# Nanobody design against a stress-response A/B barrel protein

A lone phenylalanine, on a strand beside a helical stretch rich in charged residues, marked the site on this target, a fungal stress-response A/B barrel domain-containing protein.

Target sequence: MPITRVTLFKVPEEEHRQQLLAMYKTMAQDALKDGKPYIRSVRAGSTFDDQRRQGYTLAVVSEFDSVDDMNYYDNDCKAHANLKVVAKNVHQGVMMTFFESVTN

Starting nanobody: QVQLQESGGGLVQPGGSLRLSCAASGSIRGINFNGWYRQAPGKQRELVAAILNRGYTYYADSVKGRFTISRDNAKNTVYLQMNSLKPEDTAVYYCTADPNGSYYDYWGQGTQVTVSS

Structure prediction before any mutation:
């Protein structure tokens, strides 16, 4: 079943946000499982300055064919590991959740 | 929860070598990212090396070719072999573990490495 994943980062420095966004821009192409792209889609951007964002300055919505593919993304994917190296140096907080959509 | 214990730090002359060890215990199932960070006085903490379950490694440019990260899954221990040490490698070194790819790291207490003639 398809999985929708939402990831929010607190990244206060603009330069760091641009670095992460550049990696996300090509993530669906760069992330490979058995030599093939496996992520359905990745949408990422800087959040608008709105008090309700509560410091979450970067948002990512990604879609996977299954929980197994998302687990591969988290545990085995080299492209994601490279992104995590950058993220761990620059973020001040992360929220992530994932779900099966009840909508089409 | 995961407990990490570093060892192997100390004083060494420039050009020398040290091997740091990081033993993991507790709820260690699913650890798939291990890292070594360092922090020198007055400097920001930096990621020096990292290793994933499938053997992919990362190294900071300042240590490429001199440092090697490895993992012994039977002992739940991660190593950092540091060769050709320079005074600028002087720092407290911390090992980390990221179970299940959560962006959340468990941290050890740190071990001091001093490179001085």
């Amino acid at each position: 079943m398809p999985i929708t994943r939402v990831t929010l980062f607190k990244v206060p420095e603009e330069e760091h946000r641009q670095q992460l966004l550049a990696m996300y821009k090509t993530m669906a192409q760069d992330a490979l499982k058995d030599g093939k792209p496996y992520i359905r889609s990745v949408r990422a951007g800087s959040t608008f300055d709105d008090q309700r964002r509560q410091g979450y300055t970067l948002a990512v919505v990604s879609e996977f064919d299954s929980v197994d593919d998302m687990n591969y993304y988290d545990n085995d994917c080299k492209a994601h590991a490279n992104l995590k190296v950058v993220a761990k140096n620059v973020h001040q907080g992360v929220m992530m959740t994932f779900f099966e959509s009840v909508t089409n | 929860q995961v407990q990490l214990q570093e060892s192997g730090g100390g004083l060494v002359q420039p050009g020398g070598s040290l091997r740091l060890s990081c033993a993991a215990s507790g709820s260690i199932r699913g650890i798939n990212f291990n890292g070594w960070y360092r922090q020198a006085p007055g400097k920001q903490r930096e990621l020096v090396a990292a290793i994933l379950n499938r053997g992919y490694t990362y190294y900071a440019d300042s240590v490429k070719g001199r440092f090697t990260i490895s993992r012994d899954n039977a002992k739940n221990t991660v190593y950092l072999q540091m060769n050709s040490l320079k005074p600028e490698d002087t720092a407290v070194y911390y090992c980390t573990a990221d179970p299940n790819g959560s962006y959340y790291d468990y941290w050890g207490q740190g071990t001091q490495v001093t490179v001085s003639s």

Nothing was measured in a laboratory: all structures and outcomes were computed. Each variant was compared with the template, meaning the best design up to that point. All changes were in the binder, and numbering is sequential along each chain rather than following an antibody scheme.

## 1. Tyr58Asn + Tyr103Leu

Tyr58 in CDR2 rested on target Val85. Tyr103 in CDR3 lay against target Thr7, Phe9, His80, Lys84 and Val94, hydrogen-bonding to His80. For this pair, the model expected binding to fall. The variant could not be placed reliably, and either smaller side chain may have given up useful packing.

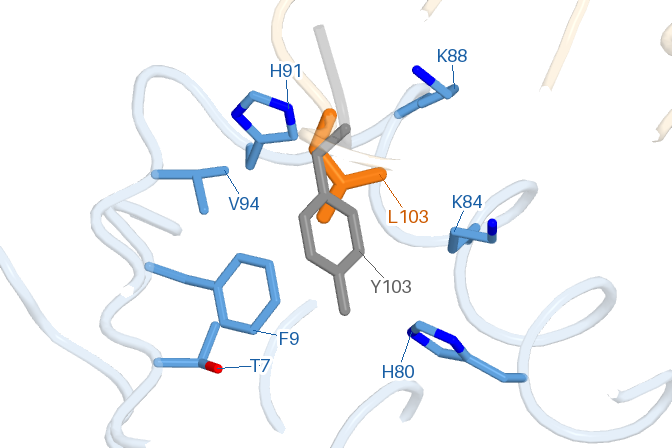
Tyr103Leu near target Phe9, His80 and Val94, with the old side chain gray, the new one orange and target residues blue. Each close-up shows one of several predicted models, with close polar atoms joined by dashes; only those that persist from model to model count as bonds in the text.

## 2. Asn53Arg + Asp98Glu

Asn53 in CDR2 had no consistent partner, while Asp98 in CDR3 formed a salt bridge with target Lys88. In short, predicted binding was better, and the variant became the template. Arg53 touched target Asn75, and Glu98 paired with both Lys84 and Lys88. Glutamate's extra reach plausibly helped, although neither change was tried alone.

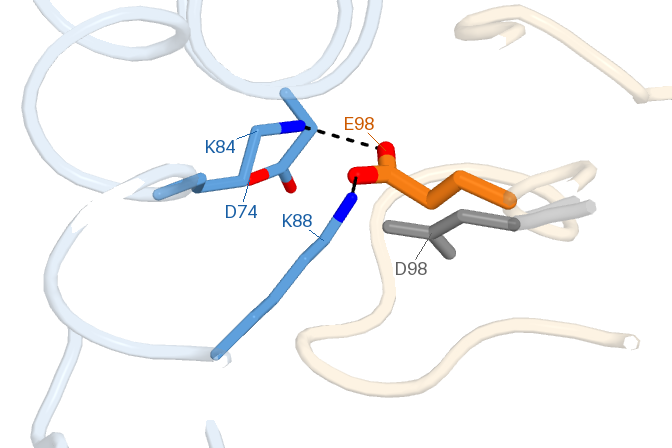
Asp98Glu with target Asp74, Lys84 and Lys88.

## 3. Arg53His + Tyr104Leu

Arg53 leaned on target Asn75, while Tyr104 in CDR3 touched target His91 and hydrogen-bonded to the Val94 backbone. This variant was predicted to bind less strongly. His53 still reached Asn75, but Leu104 found no lasting contact, suggesting that losing the tyrosine contributed.

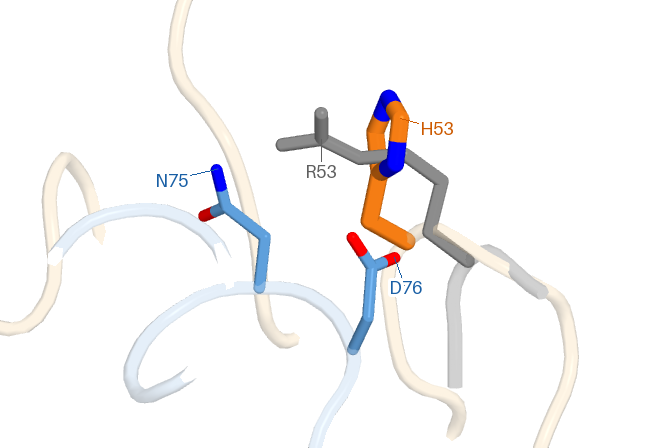
Arg53His beside target Asn75 and Asp76.

## 4. Glu98Arg

Glu98 formed salt bridges with target Lys84 and Lys88. Given arginine there, the model expected greatly diminished binding. No dependable complex emerged, but a positive charge facing these lysines would presumably be repelled.

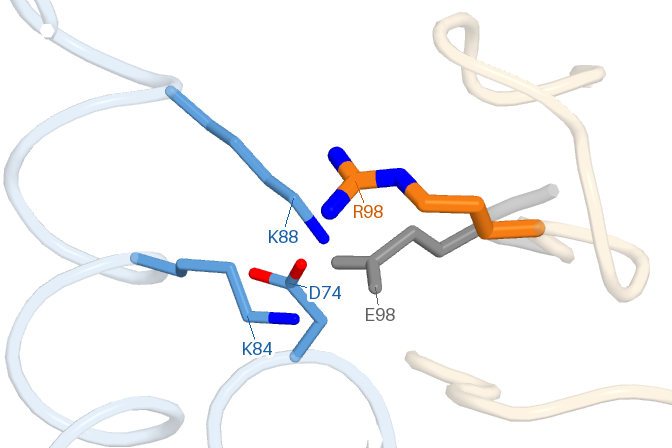
Glu98Arg laid onto the template's pose, near target Lys84 and Lys88.

## 5. Glu98Leu

The same glutamate, which also packed against those target lysines, became leucine. This sequence was predicted to bind far more loosely, and its position on the target was uncertain. Since a neutral replacement was also costly, the negative charge itself seemed important.

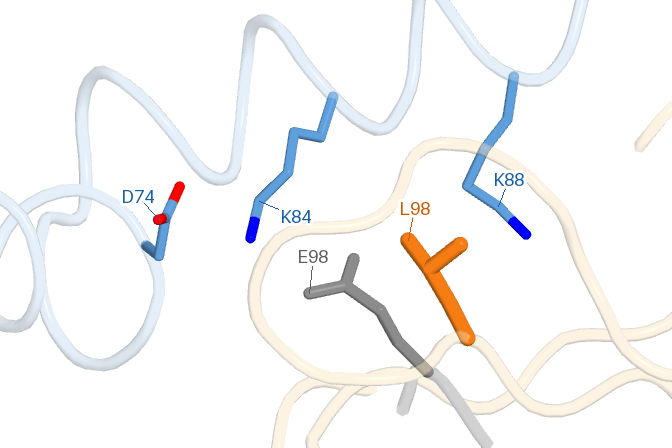
Glu98Leu with target Asp74, Lys84 and Lys88.

## 6. Arg53Lys + Tyr103Trp

Arg53 touched target Asn75, and Tyr103 sat by target Phe9 and Val94, hydrogen-bonding to Arg5 and His80. For these changes, the model expected binding to rise, and both entered the template.

Lys53 kept the Asn75 contact. Trp103 lost those hydrogen bonds but lay against target Phe9, Lys84, Ala87, His91 and Val94. Its larger ring may have better filled this largely nonpolar patch between strands and helix. Its share was not isolated, however, and other contacts shifted, with binder Phe33 reaching target Lys88.

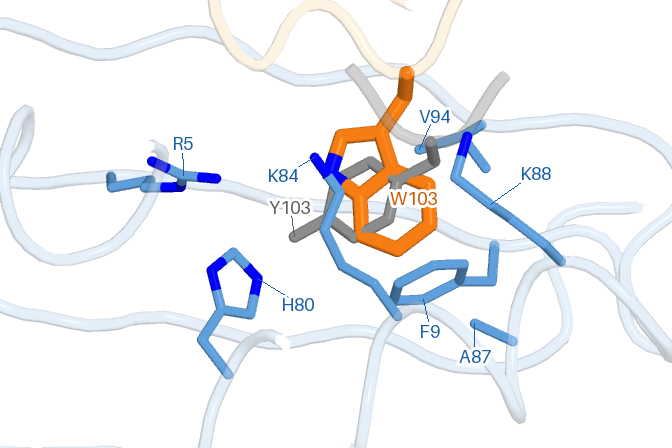
Tyr103Trp among target Phe9, His80, Lys84, Ala87 and Val94.

## 7. Phe33Leu

Phe33 in CDR1 covered target Lys84, Val85 and Lys88. The computed verdict was much worse binding. Leu33 only grazed Lys88, suggesting that a broad ring was needed to span the valine and the lysines' hydrocarbon stems.

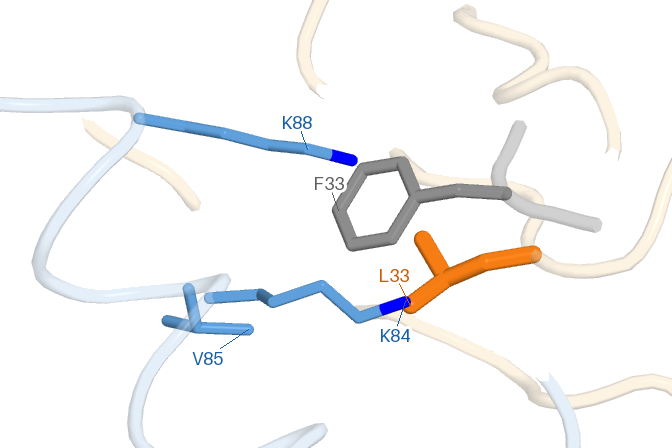
Phe33Leu facing target Lys84, Val85 and Lys88.

## 8. Tyr56Phe

Tyr56 in CDR2 touched target Asp76 and Lys78 and hydrogen-bonded to the Asp76 backbone. The variant was expected to bind about as strongly, and the template kept tyrosine. Phe56 retained only the Lys78 contact, so the hydroxyl appeared to add little in this template.

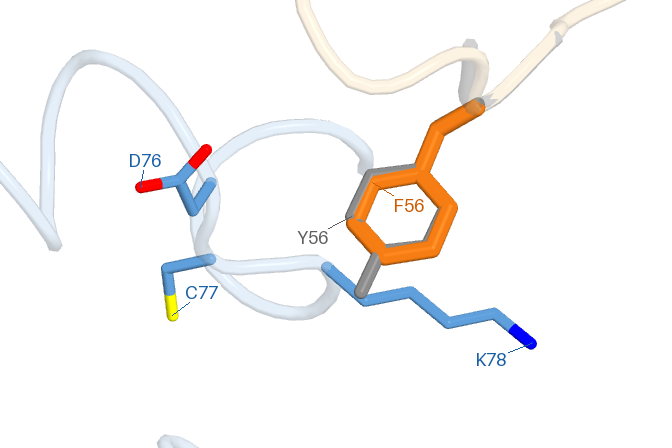
Tyr56Phe beside target Asp76, Cys77 and Lys78.

## 9. Tyr58Glu + Glu98Trp

Tyr58 lay on target Val85, and Glu98 paired with target Lys84 and Lys88. Given both changes, the model expected sharply diminished binding. It settled on no trustworthy arrangement. Losing the acid at 98 could have sufficed, judging by earlier variants, which left the effect of Glu58 unknown.

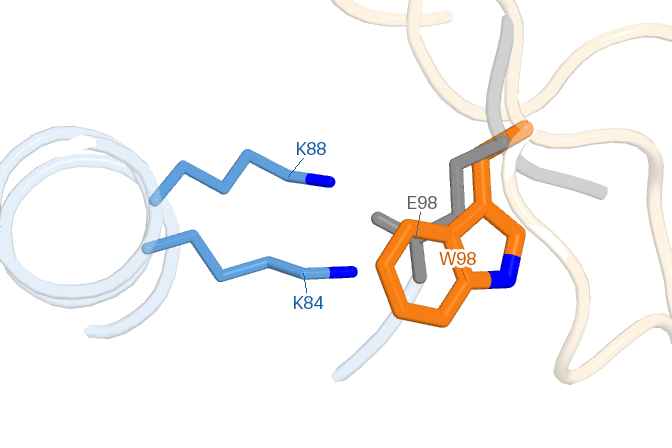
Glu98Trp laid onto the template's pose, by target Lys84 and Lys88.

## 10. Phe33Thr

Threonine replaced the ring spanning target Lys84, Val85 and Lys88. The resulting sequence was modelled as binding far more loosely. Thr33 made no persistent contact, and binder Asn32 lost its hydrogen bond to target Asn75. The small, polar side chain probably fell short of the helix.

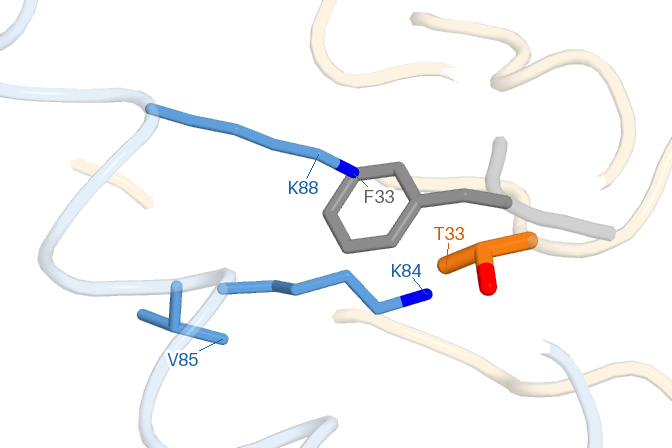
Phe33Thr with target Lys84, Val85 and Lys88.

## 11. Tyr58Ile

Tyr58 touched only target Val85. For isoleucine, the model expected binding to rise, and the change was carried forward. Ile58 nestled against target Ala81, Asn82 and Val85, while binder framework residues Tyr37 and Arg45 gained contacts with target Asn89. A compact, branched hydrophobe apparently fitted this helix face better than the long ring.

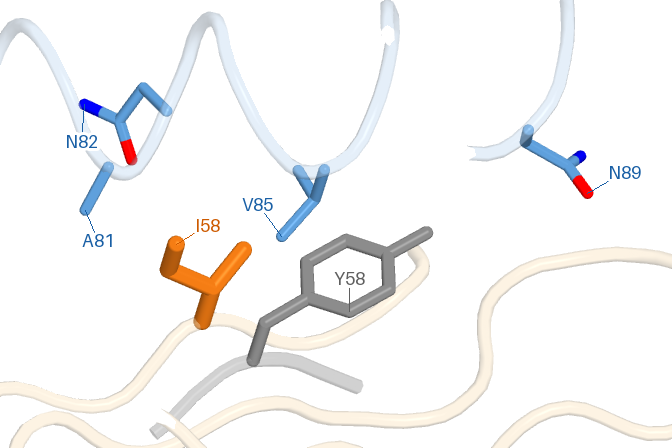
Tyr58Ile with target Ala81, Asn82, Val85 and Asn89.

## 12. Asn32Leu + Tyr56Ile

Asn32 in CDR1 hydrogen-bonded to target Asn75. Tyr56 now lay across target Lys78, Ala81 and Asn82, hydrogen-bonding to the last. In brief, predicted binding was much worse. Leu32 touched target Asp74 and Asn75, and Ile56 touched Asp76 and Lys78, but both hydrogen bonds were gone. Aliphatic groups probably suited these polar neighbours poorly, though the changes could not be judged separately.

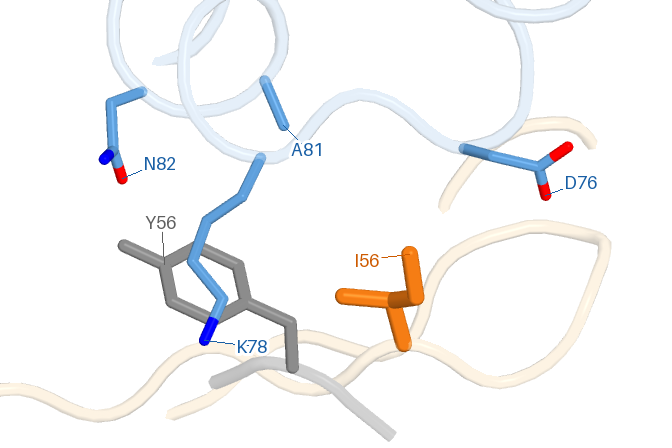
Tyr56Ile near target Asp76, Lys78, Ala81 and Asn82.

## 13. Leu52Lys + Glu98Met

Leu52 in CDR2 rested against target Asp76 and Ala81, while Glu98 engaged target Lys84 and Lys88. This variant was predicted to bind far less strongly, and its placement was unresolved. Methionine's inability to form salt bridges was a plausible cause, leaving the role of Lys52 unclear.

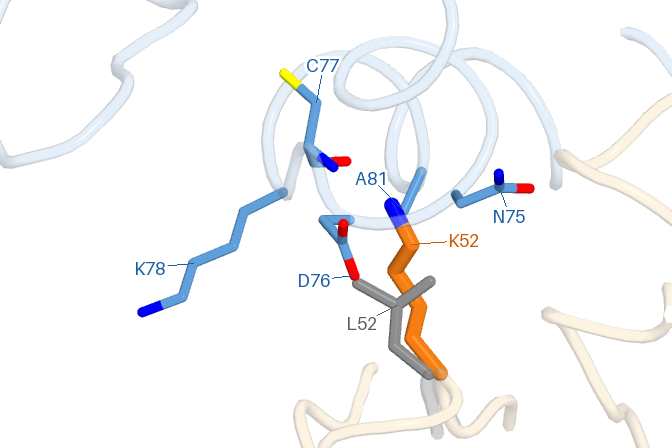
Leu52Lys laid onto the template's pose, near target Asp76, Lys78 and Ala81.

## 14. Tyr56Asn + Asn100Leu

Tyr56 spanned target Lys78, Ala81 and Asn82, whereas Asn100 in CDR3 merely brushed target Asn75. Given this pair, the model expected diminished binding. Leu100 stayed just as peripheral, and Asn56 scarcely reached target Asp76, making the lost ring the likelier explanation.

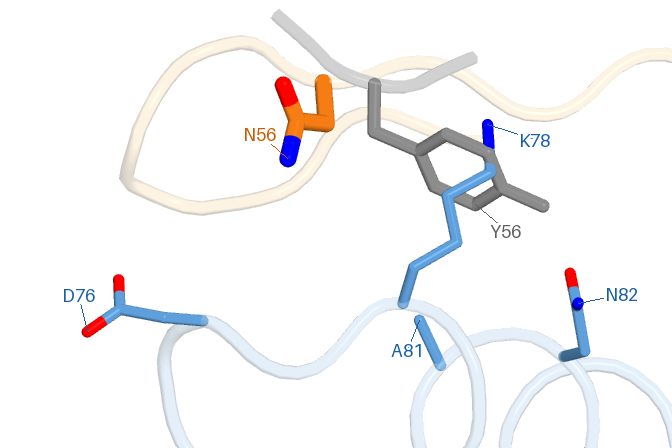
Tyr56Asn with target Asp76, Lys78, Ala81 and Asn82.

## 15. Tyr56Trp + Ile58Asn

Tyr56 and Ile58 shared target Ala81 and Asn82, also reaching Lys78 and Val85 respectively. The sequence containing both changes was predicted to bind more loosely. Trp56 kept the packing but not the hydrogen bond to Asn82, and Asn58 touched only Val85. Either loss could have contributed.

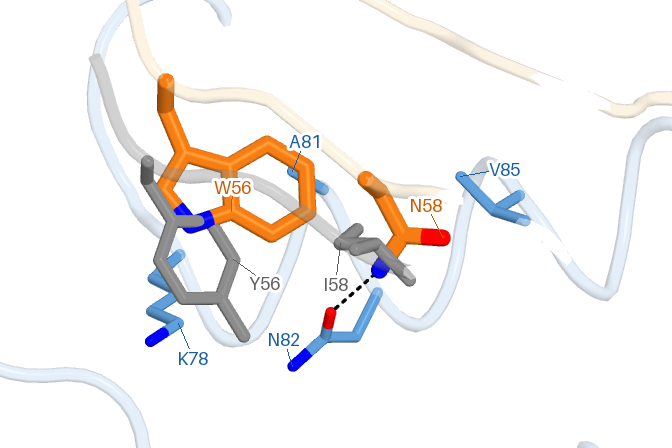
Tyr56Trp + Ile58Asn with target Lys78, Ala81, Asn82 and Val85.

## 16. Tyr56Arg + Asp105His

Tyr56 lay along target Lys78, Ala81 and Asn82, and Asp105 in CDR3 formed a salt bridge with target Lys88. Here the model expected binding to fall steeply. Arg56 gained a salt bridge to target Asp76 but left Ala81 and Asn82. His105 touched target Lys88 and His91 and hydrogen-bonded to the Lys88 backbone. These contacts apparently could not replace the ring and the original charge pair.

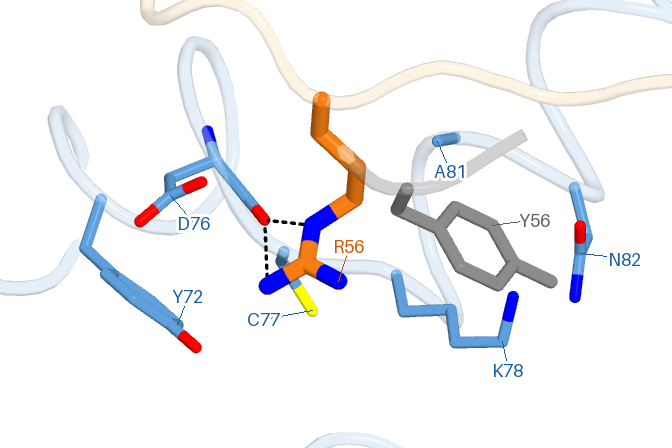
Tyr56Arg among target Asp76, Lys78, Ala81 and Asn82.

## 17. Leu52Asp + Asp105Val

Leu52 contacted target Asp76 and Ala81, and Asp105 paired with target Lys88. The predicted upshot was much worse binding. The nanobody shifted, with Asp52 only skimming target Ala81 and Val85, and Val105 hardly meeting Lys88. An acid introduced near Asp76 and an acid removed from beside Lys88 may both have hurt.

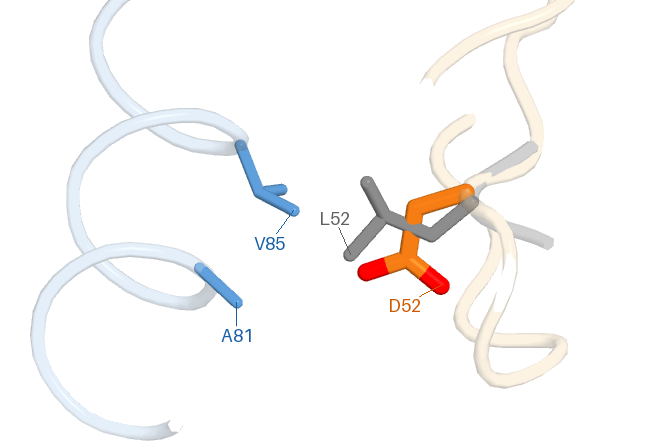
Leu52Asp near target Ala81 and Val85, with the template laid onto the variant's pose.

## 18. Phe33Glu

In this template, Phe33 covered target Ala81, Lys84 and Val85. The glutamate variant was expected to bind far less strongly. Glu33 made only glancing contact with target Val85 and Lys88. Despite the nearby lysines, this position seemed to call for nonpolar surface.

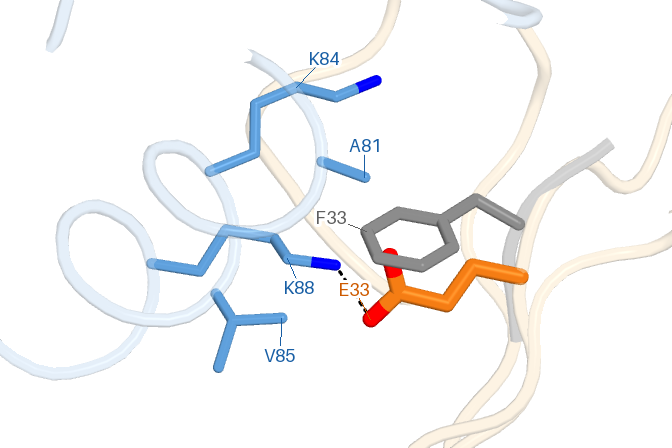
Phe33Glu facing target Ala81, Lys84, Val85 and Lys88.

## 19. Asn32His + Phe33Trp

Asn32 hydrogen-bonded to target Asn75, while Phe33 sat on target Ala81, Lys84 and Val85. Given these larger residues, the model expected greatly diminished binding. Trp33 kept the same partners, but His32 touched Asn75 without the hydrogen bond, and binder Tyr37 and Arg45 lost target Asn89. Extra bulk at either position may have disturbed how the nanobody sat.

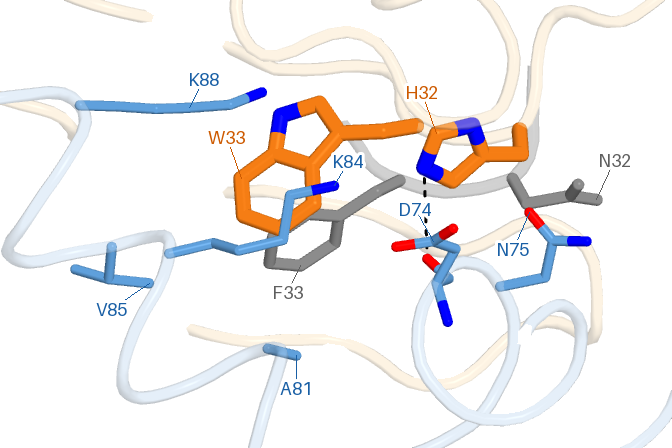
Asn32His + Phe33Trp with target Asn75, Ala81, Lys84 and Val85.

## The resulting design

The best design was variant 11, carrying Asn53Lys + Tyr58Ile + Asp98Glu + Tyr103Trp relative to the start. It was predicted to bind far better than the starting nanobody, and its interface was modelled with confidence.

Final sequence: QVQLQESGGGLVQPGGSLRLSCAASGSIRGINFNGWYRQAPGKQRELVAAILKRGYTIYADSVKGRFTISRDNAKNTVYLQMNSLKPEDTAVYYCTAEPNGSWYDYWGQGTQVTVSS

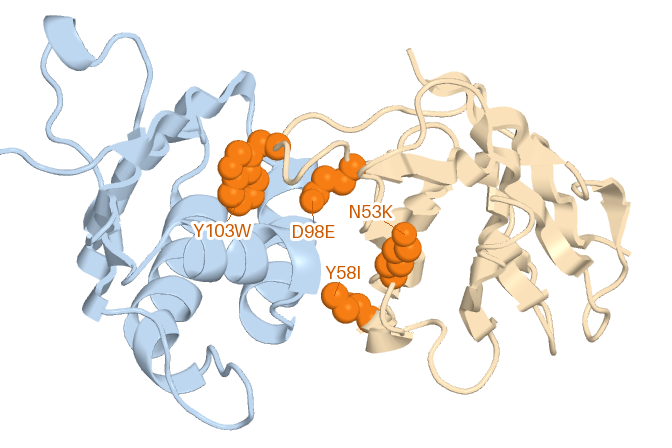
The whole final complex, with the target pale blue, the binder pale orange and side chains that differ from the start as orange spheres.

## What this target wanted from a binder

The predictions favored acids facing the target's lysines: binder Glu98 for Lys84 and Lys88, and probably binder Asp105 for Lys88. Along the target helix at Ala81 and Val85, they favored well-fitted nonpolar side chains, namely binder Phe33, Ile58 and, less certainly, Leu52. Binder position 56 did best with tyrosine, which phenylalanine matched in the one template where it was tried.

Evidence from paired changes also favored binder Trp103 by target Phe9, binder Tyr104 by target His91 and Val94, and binder Asn32 hydrogen-bonded to target Asn75. The separate value of binder Lys53 remained unknown.

The clearest things to avoid, by these predictions, were removing the acid at binder position 98 and putting a smaller or charged residue at 33. Variants that enlarged 32 and 33 together, lost the ring at 56 or made 58 polar also fared worse, though none of these isolated a single change.